Scientist: A glutamate sits among the alanines, prolines and isoleucines of this site on a cupin from an unclassified Bosea, facing a 64-residue minibinder.

The target is: MNLLEHETQPLEKWRDGVMTLMRVSALVKAHQLCIFEQFCDPGLGAPLHIHAVEEVLEVMEGTAEIHLSGQTRIVQSNVSVLIPAGAKHGFKNIGTGILKVRATLAAPIFEASYDDRAELSRRYVP

The starting binder is: MTKEEKNALKFFELALDVFEVRLELAESEEEKEAIEEYSVEQIRRQIKNKKIAEKYVKKLKAAR

Modelled complex:
């Protein structure tokens, strides 16, 4: 039984005002998915990007403005957004407190191509 | 390169990264075959231009 104790997982700064906890990934022997949570300061989140895989983005606490495939929606807590593979998306915290989101990717690593930079982003590659 | 070709390349590079990690973690030949089949299907779904898609399908299979 592979129990993953959340309290031992390192809090990582992915960008200014965005802290990430990688809960499940290839580094702990996941083969098919990864799960991470992000804590975003007001006005911050994720720039526009794509993944090669399907994603579920859940708003756990706070309010997000989510961009998906040319459409923008305000999304409250207790809502999940299904993001198709290859679909351009991003989000930002439009509330006054911390935005908490959980992302599940159908890949054992994090990978992304961001609009605001040329290099691919890869994380948790074993 | 056209915008279409650049987008296809970016998608393929990400897909190849995932494919290689999945193959490395795979525990059987049956699992590797399923990983390849899934990855080929995703390329064909996401890259609308059939000529470009088939180019990248060949590159993916060659990386196995």
């Amino acid at each position: 039984m592979n129990l993953l104790e959340h309290e031992t997982q390192p809090l990582e700064k992915w960008r200014d005002g965005v802290m990430t906890l990688m809960r499940v990934s290839a580094l702990v022997k996941a083969h098919q998915l990864c799960i991470f949570e992000q804590f975003c300061d007001p006005g911050l989140g994720a720039p526009l990007h794509i993944h090669a895989v399907e994603e579920v983005l859940e708003v756990m606490e706070g309010t997000a403005e989510i961009h998906l495939s040319g459409q923008t929606r305000i999304v409250q807590s207790n809502v999940s957004v299904l993001i198709p593979a290859g679909a351009k998306h991003g989000f930002k915290n439009i509330g006054t407190g911390i935005l908490k989101v959980r992302a599940t990717l159908a890949a054992p690593i994090f990978e992304a191509s961001y609009d605001d930079r040329a290099e691919l982003s890869r994380r948790y590659v074993p | 390169m056209t915008k279409e070709e650049k987008n296809a390349l970016k998608f393929f590079e990400l897909a190849l990264d995932v494919f290689e990690v999945r193959l490395e973690l795979a525990e059987s030949e049956e699992e590797k075959e399923a990983i390849e089949e899934y990855s080929v299907e995703q390329i064909r779904r996401q890259i609308k231009n059939k000529k470009i898609a088939e180019k990248y399908v060949k590159k993916l299979k060659a990386a196995r």

How does the binder sit?

Colleague: Mainly along its first helix, where Leu14 and Val18 meet that glutamate, the target's Glu111. Every structure and outcome here comes from computation, with no affinity measured.

Scientist: The first step is Lys10His/Glu13Met on the binder, whose old side chains only graze the target's Ser113 and Leu120. Would you expect it to loosen the hold?

Colleague: Yes, the predicted hold loosens, so the starting design stays. His10 hydrogen-bonds to Ser113 and Met13 rests against Leu120, but these added contacts don't explain the loss.

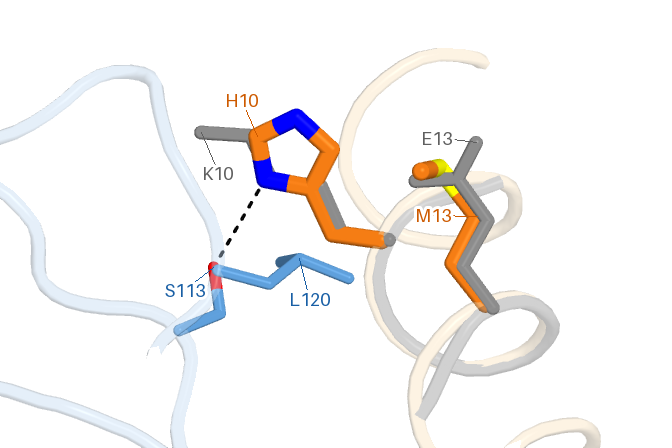
Lys10His/Glu13Met near the target's Ser113 and Leu120, with old side chains gray, new ones orange and target residues blue. These views use one predicted model apiece and draw its polar contacts as dashes; some don't hold up in repeat predictions, and the text doesn't count them.

Scientist: In Glu13Leu/Asp17Gly, Glu13 again grazes the target's Leu120, while Asp17 has a salt bridge with its Arg122. Is this likely to harm binding?

Colleague: No, it is predicted to help, and becomes the best design so far. Leu13 lies against Leu120, and its backbone hydrogen-bonds to Arg122. Gly17 only brushes the target's Ile109 and Arg122. The new nonpolar contact may outweigh the salt bridge, though neither swap is isolated.

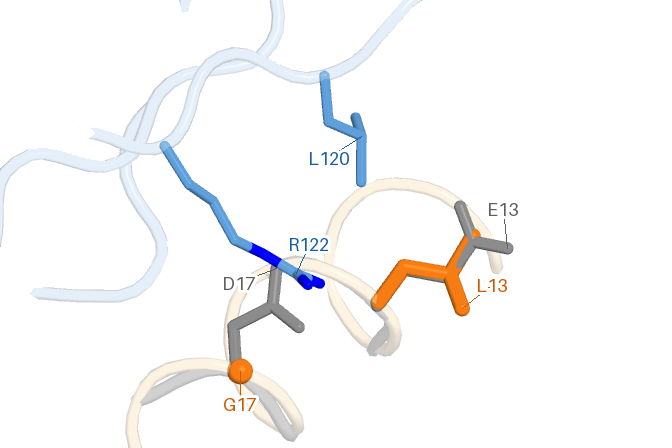
Glu13Leu/Asp17Gly beside the target's Leu120 and Arg122.

Scientist: Next is Lys10Pro/Phe11Met/Arg22Glu/Glu31Asn. Lys10 and Glu31 skim the target's Ser113 and His31, Phe11 covers its Ala52 and Gly86, and Arg22 touches its Pro108 and bonds to its Ala106 backbone. True or false: this binds about as well as the best design so far?

Colleague: False; predicted binding is far worse, with no reliable placement of the binder. Proline could disrupt the helix and the charge reversal at 22 could hurt, but the causes can't be separated.

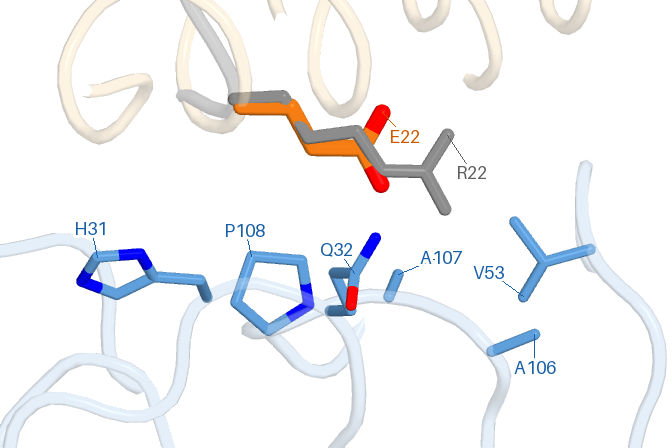
Arg22Glu with the target's Ala106, Ala107 and Pro108.

Scientist: Val21 leans on the target's Ile109. Could Val21Ile weaken the interaction?

Colleague: Yes, it likely does, so we keep valine. Ile21 touches the same residue, leaving the loss unexplained, though the extra carbon may crowd a snug fit.

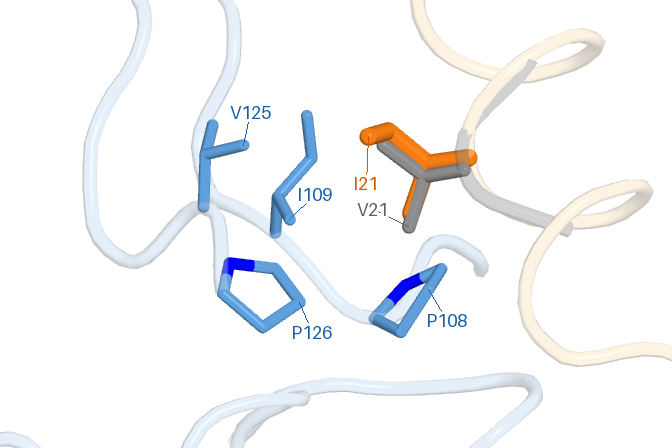
Val21Ile near the target's Pro108, Ile109 and Pro126.

Scientist: Would Leu25Ala/Glu31Pro loosen the hold? Leu25 meets the target's His31 and Pro108, and the binder's Glu31 skims that histidine.

Colleague: Yes, greatly in the prediction, so it is dropped. Ala25 keeps His31 but loses Pro108, and Pro31 has no stable contact, although the binder's Lys10 gains the target's Leu120. Lost nonpolar surface or proline in the second helix could be responsible.

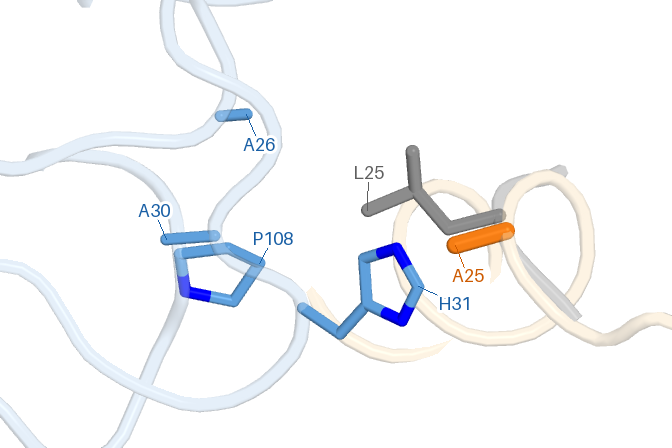
Leu25Ala beside the target's His31 and Pro108.

Scientist: Phe11 covers the target's Ala52 and Gly86. Is Phe11Leu likely to be harmful?

Colleague: No, likely neutral, and phenylalanine stays. Leu11 moves to the target's Ile50. The binder's Gln46 shifts its hydrogen bond from the Ala85 backbone to that of Ala52, and Leu14 loses the target's Ser113. Another greasy side chain apparently serves as well.

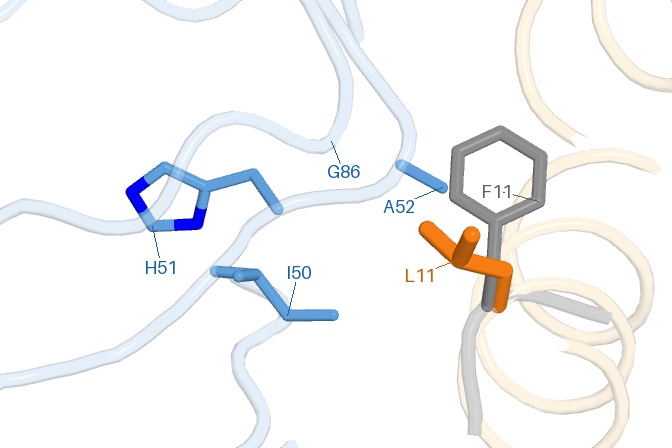
Phe11Leu among the target's Ile50, Ala52 and Gly86.

Scientist: Gln46, in the second helix, touches the target's Ala85 and hydrogen-bonds to its backbone. I claim Gln46Leu binds about equally. True or false?

Colleague: False; it is predicted to bind better and is carried forward. Leu46 keeps the Ala85 contact without the bond. Leucine probably suits alanine's methyl group, while an exposed hydrogen bond gains little because water competes for it.

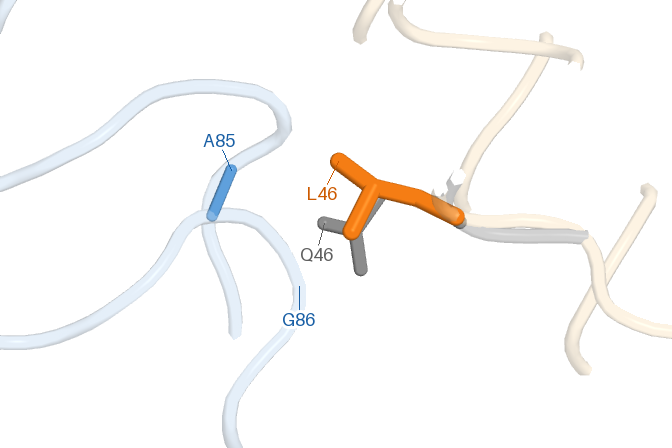
Gln46Leu next to the target's Ala85 and Gly86.

Scientist: Glu24 has no lasting contact with the target. Could Glu24Lys weaken the interaction?

Colleague: Unlikely; it should stay similar, and the swap isn't adopted. Lys24 bonds to the backbone of the target's Pro126, which Val21 now touches too, while Val18 loses the target's Val53. These changes may cancel.

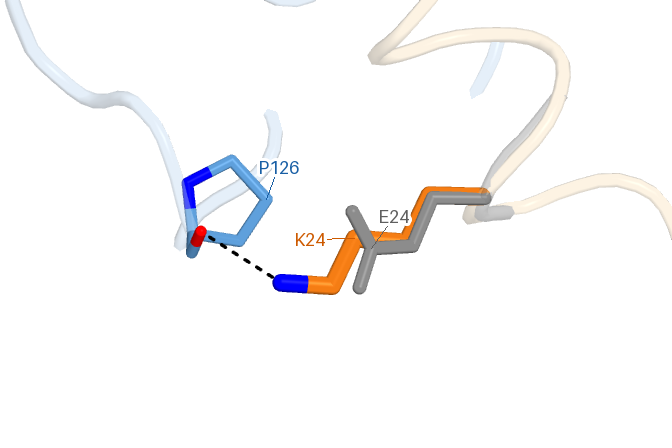
Glu24Lys by the target's Pro126.

Scientist: Do you expect Leu25Met/Glu41Ser to loosen the hold? Leu25 meets the target's His31 and Pro108, and Glu41 has no regular partner there.

Colleague: No, the modelled hold is about unchanged, so nothing carries over. Met25 keeps those contacts and adds the target's Ala26 and Lys29, while Ser41 stays uninvolved. Flexible, nonpolar methionine seems a fair substitute, but touching more residues brings no clear gain.

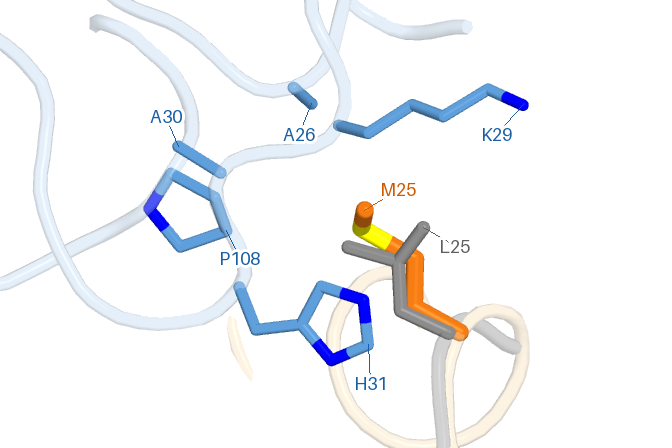
Leu25Met among the target's Ala26, Lys29, His31 and Pro108.

Scientist: Leu14 nestles among the target's Ile50, His51, Glu111, Ala112, Ser113 and Leu120, and Arg22 engages its Ala106 and Pro108. Is Leu14Phe/Arg22Asn likely to do harm?

Colleague: Yes, severe harm is predicted, and it is set aside. No dependable bound arrangement emerges. The ring may be too bulky, or asparagine too short to reach Ala106.

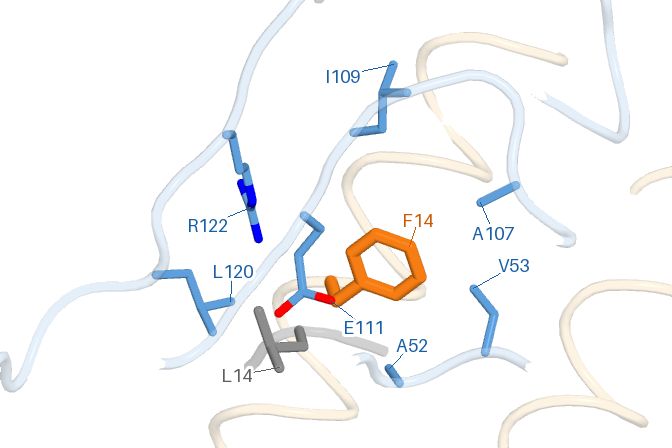
Leu14Phe near the target's Ala52, Glu111 and Leu120.

Scientist: In Phe11Glu/Ala15Asn, Phe11 starts against the target's Ala52 and Gly86, with Ala15 grazing Ala52. True or false: binding stays about equal?

Colleague: False; computed binding is much worse, so both are discarded. Glu11 merely brushes the target's Ile50 and Gly86, and Asn15 its Ala52. Leu14 trades the target's His51 for Ala52, and Val18 loses Val53. Polar groups probably suit this largely nonpolar patch poorly.

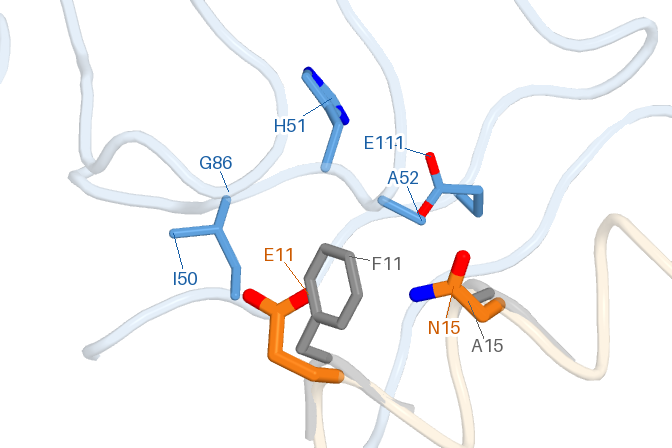
Phe11Glu/Ala15Asn around the target's Ile50, Ala52 and Gly86.

Scientist: Leu25 and the loop residue Glu27 both touch the target's His31, and Leu25 also its Pro108. Could Leu25Trp/Glu27Asp weaken things?

Colleague: Yes, the prediction falls sharply, and we keep the originals. Trp25 retains His31 but exchanges Pro108 for the target's Pro126, and Asp27 loses contact. Tryptophan may be too large, or aspartate too short.

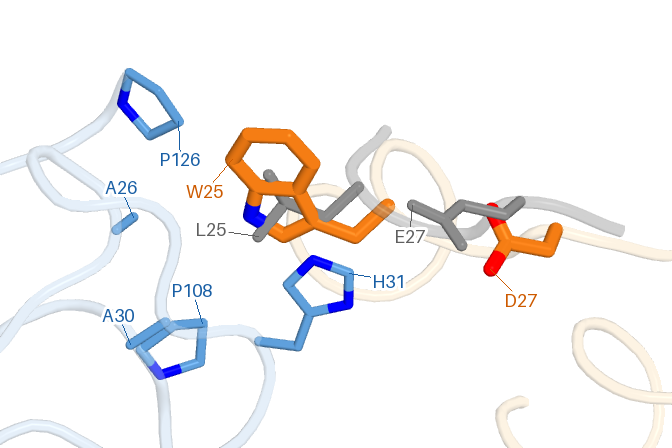
Leu25Trp/Glu27Asp near the target's His31, Pro108 and Pro126.

Scientist: Leu13 engages the target's Leu120 and Arg122, and Leu46 its Ala85. Would you expect Leu13Thr/Leu46Gln to loosen the hold?

Colleague: Yes, the modelled hold is looser, so both leucines stay. Thr13 loses its contacts, Gln46 regains the Ala85 backbone bond, and Val18 loses the target's Val53. Glutamine already compares poorly at 46, so threonine's share is uncertain.

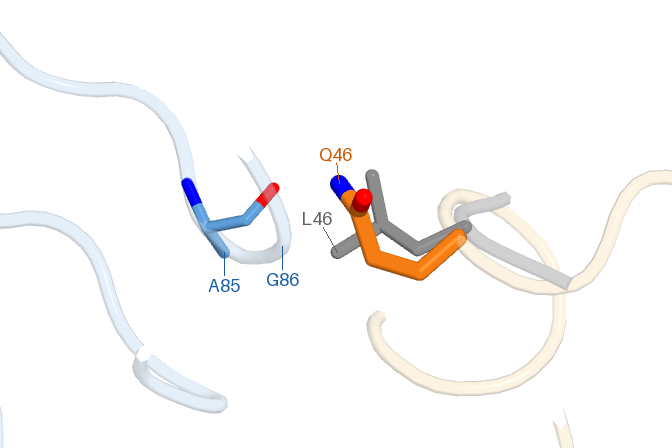
Leu46Gln beside the target's Ala85 and Gly86.

Scientist: Ala15 and Glu31 only lightly touch the target's Ala52 and His31. Is Ala15Met/Glu31Gln likely to be harmful?

Colleague: Yes, likely very harmful, and it isn't kept. Met15 presses against Ala52, and Gln31 has no stable contact. Crowding at 15 or the lost charge at 31 could explain it.

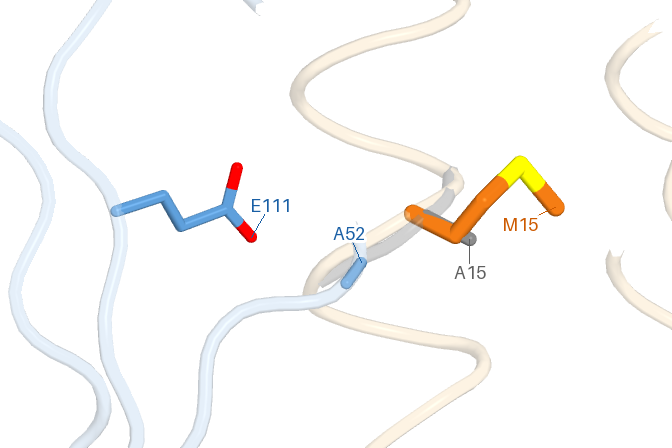
Ala15Met with the target's Ala52 and Glu111.

Scientist: Neither Glu20 nor Ala62, in the third helix, keeps contact with the target. My claim is that Glu20Gln/Ala62Glu binds about equally. True or false?

Colleague: True, as predicted, so the best design so far stands. Neither new side chain engages the target, presumably why little changes.

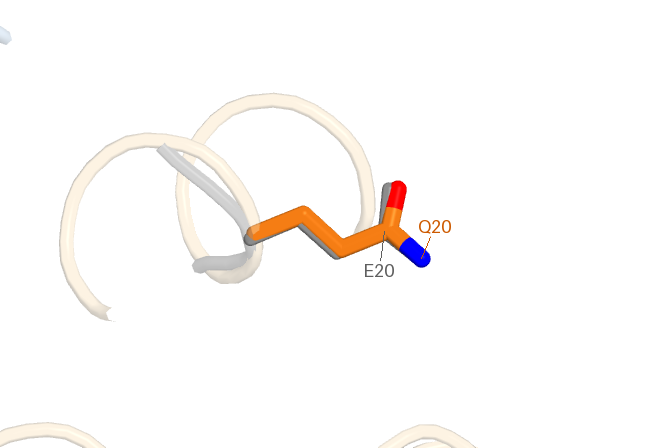
Glu20Gln, with no target residue close enough to draw.

Scientist: The binder's Glu31 just skims the target's His31. Could Glu31Ser weaken the interaction?

Colleague: Yes, it is predicted to weaken it greatly, so glutamate stays. The binder has no convincing placement, which such a faint contact doesn't explain. Glutamate may support the binder's shape or supply a useful charge. This also means the earlier losses involving position 31 can't be pinned on the accompanying swaps.

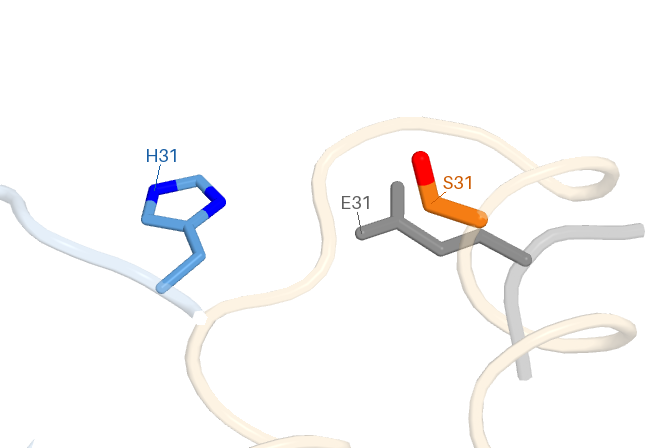
Glu31Ser near the target's His31.

Scientist: In Ala8Ser/Glu20Lys/Glu24Lys/Val40Ile, none of the old residues has a lasting target contact. Would you expect a looser hold?

Colleague: No, the predicted hold tightens, making this the best design so far. Lys24 bonds to the backbone of the target's Pro126, which Val21 also touches; the other new residues make no stable contact. Glu24Lys alone is about neutral, so the bond doesn't explain the gain. Altered charge or helix packing might contribute.

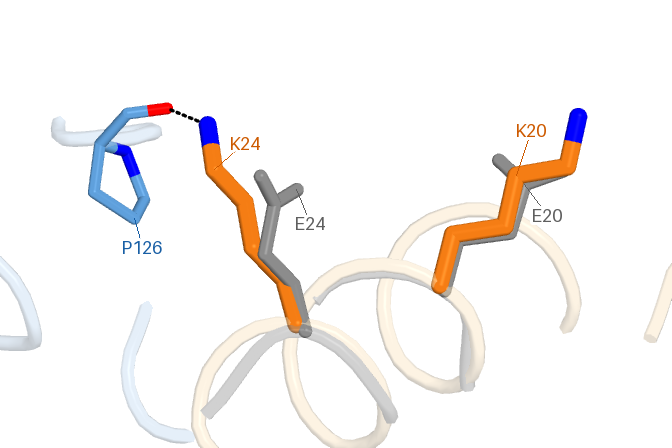
Glu20Lys and Glu24Lys with the target's Pro126.

Scientist: Leu14 sits between the target's Ile50, His51, Leu120 and the stretch from Glu111 to Ser113, while Glu27 touches its His31. Is Leu14His/Glu27Tyr likely to hurt?

Colleague: Yes, badly by prediction, so it is left behind. His14 hydrogen-bonds to Glu111 but otherwise keeps only Ala112, and the binder's Leu13 loses Leu120. Tyr27 still meets His31. A polar bond may be poor compensation for leucine's broad fit, though tyrosine could share the blame.

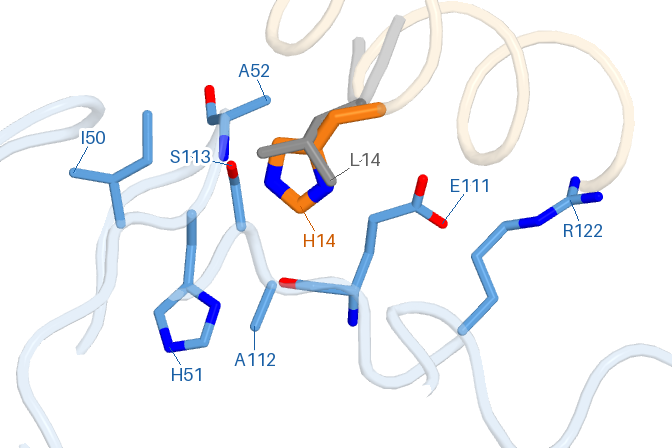
Leu14His among the target's Ile50, Glu111 and Ala112.

Scientist: Arg22 bonds to the target's Ala106 backbone and lies against its Pro108. True or false: Arg22Tyr binds about equally?

Colleague: False; predicted binding is far worse, and arginine stays. Tyr22 makes the same contacts, so they don't explain it. Arginine's positive charge or flexible reach may matter, which would also fit the losses with glutamate and asparagine there.

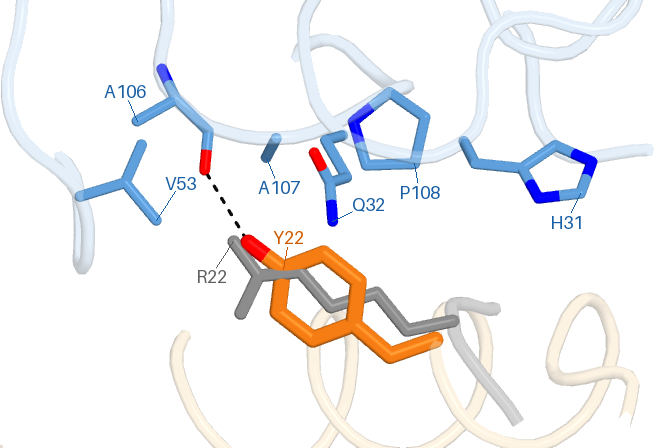
Arg22Tyr beside the target's Ala106 and Pro108.

Scientist: Which design is best overall?

Colleague: The one carrying Ala8Ser/Glu13Leu/Asp17Gly/Glu20Lys/Glu24Lys/Val40Ile/Gln46Leu. It is predicted to bind far better than the start, with a confidently modelled interface.

Its sequence is: MTKEEKNSLKFFLLALGVFKVRLKLAESEEEKEAIEEYSIEQIRRLIKNKKIAEKYVKKLKAAR

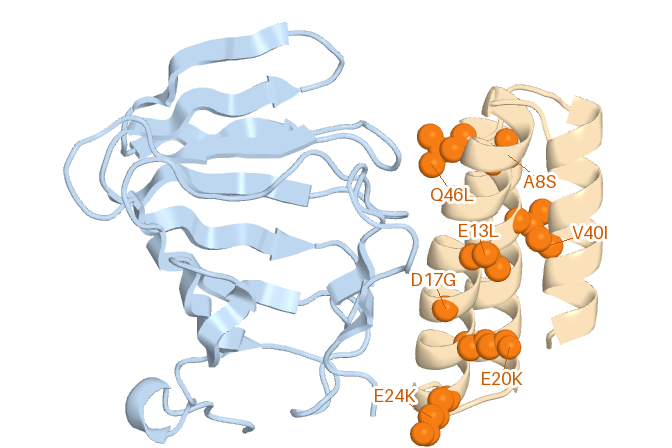
The final complex, with the target pale blue, the binder pale orange and side chains that differ from the start as orange spheres.

Scientist: So what does this target want from a binder?

Colleague: The predictions favor a mostly nonpolar helix face with well-matched side chains. That means Phe or Leu at 11 near the target's Ala52, Leu13 against its Leu120 (alongside Gly17), and Leu14 and Val18 by its Glu111, though Val18 is never varied. Further along, they favor Val21 against the target's Ile109, Leu or Met at 25 by its His31 and Pro108, and Leu46 against its Ala85.

They also favor keeping Arg22 for the target's Ala106 backbone and the binder's Glu31, since replacing either alone is very costly. Lys24, reaching the target's Pro126, appears in a gain only with other swaps.

They disfavor extra bulk at 21 and, less certainly because the swaps come in combination, rings at 14, larger residues at 15, a negative charge at 11, Ala or Trp at 25, and replacing Glu27. An added hydrogen bond is not enough here to expect tighter binding.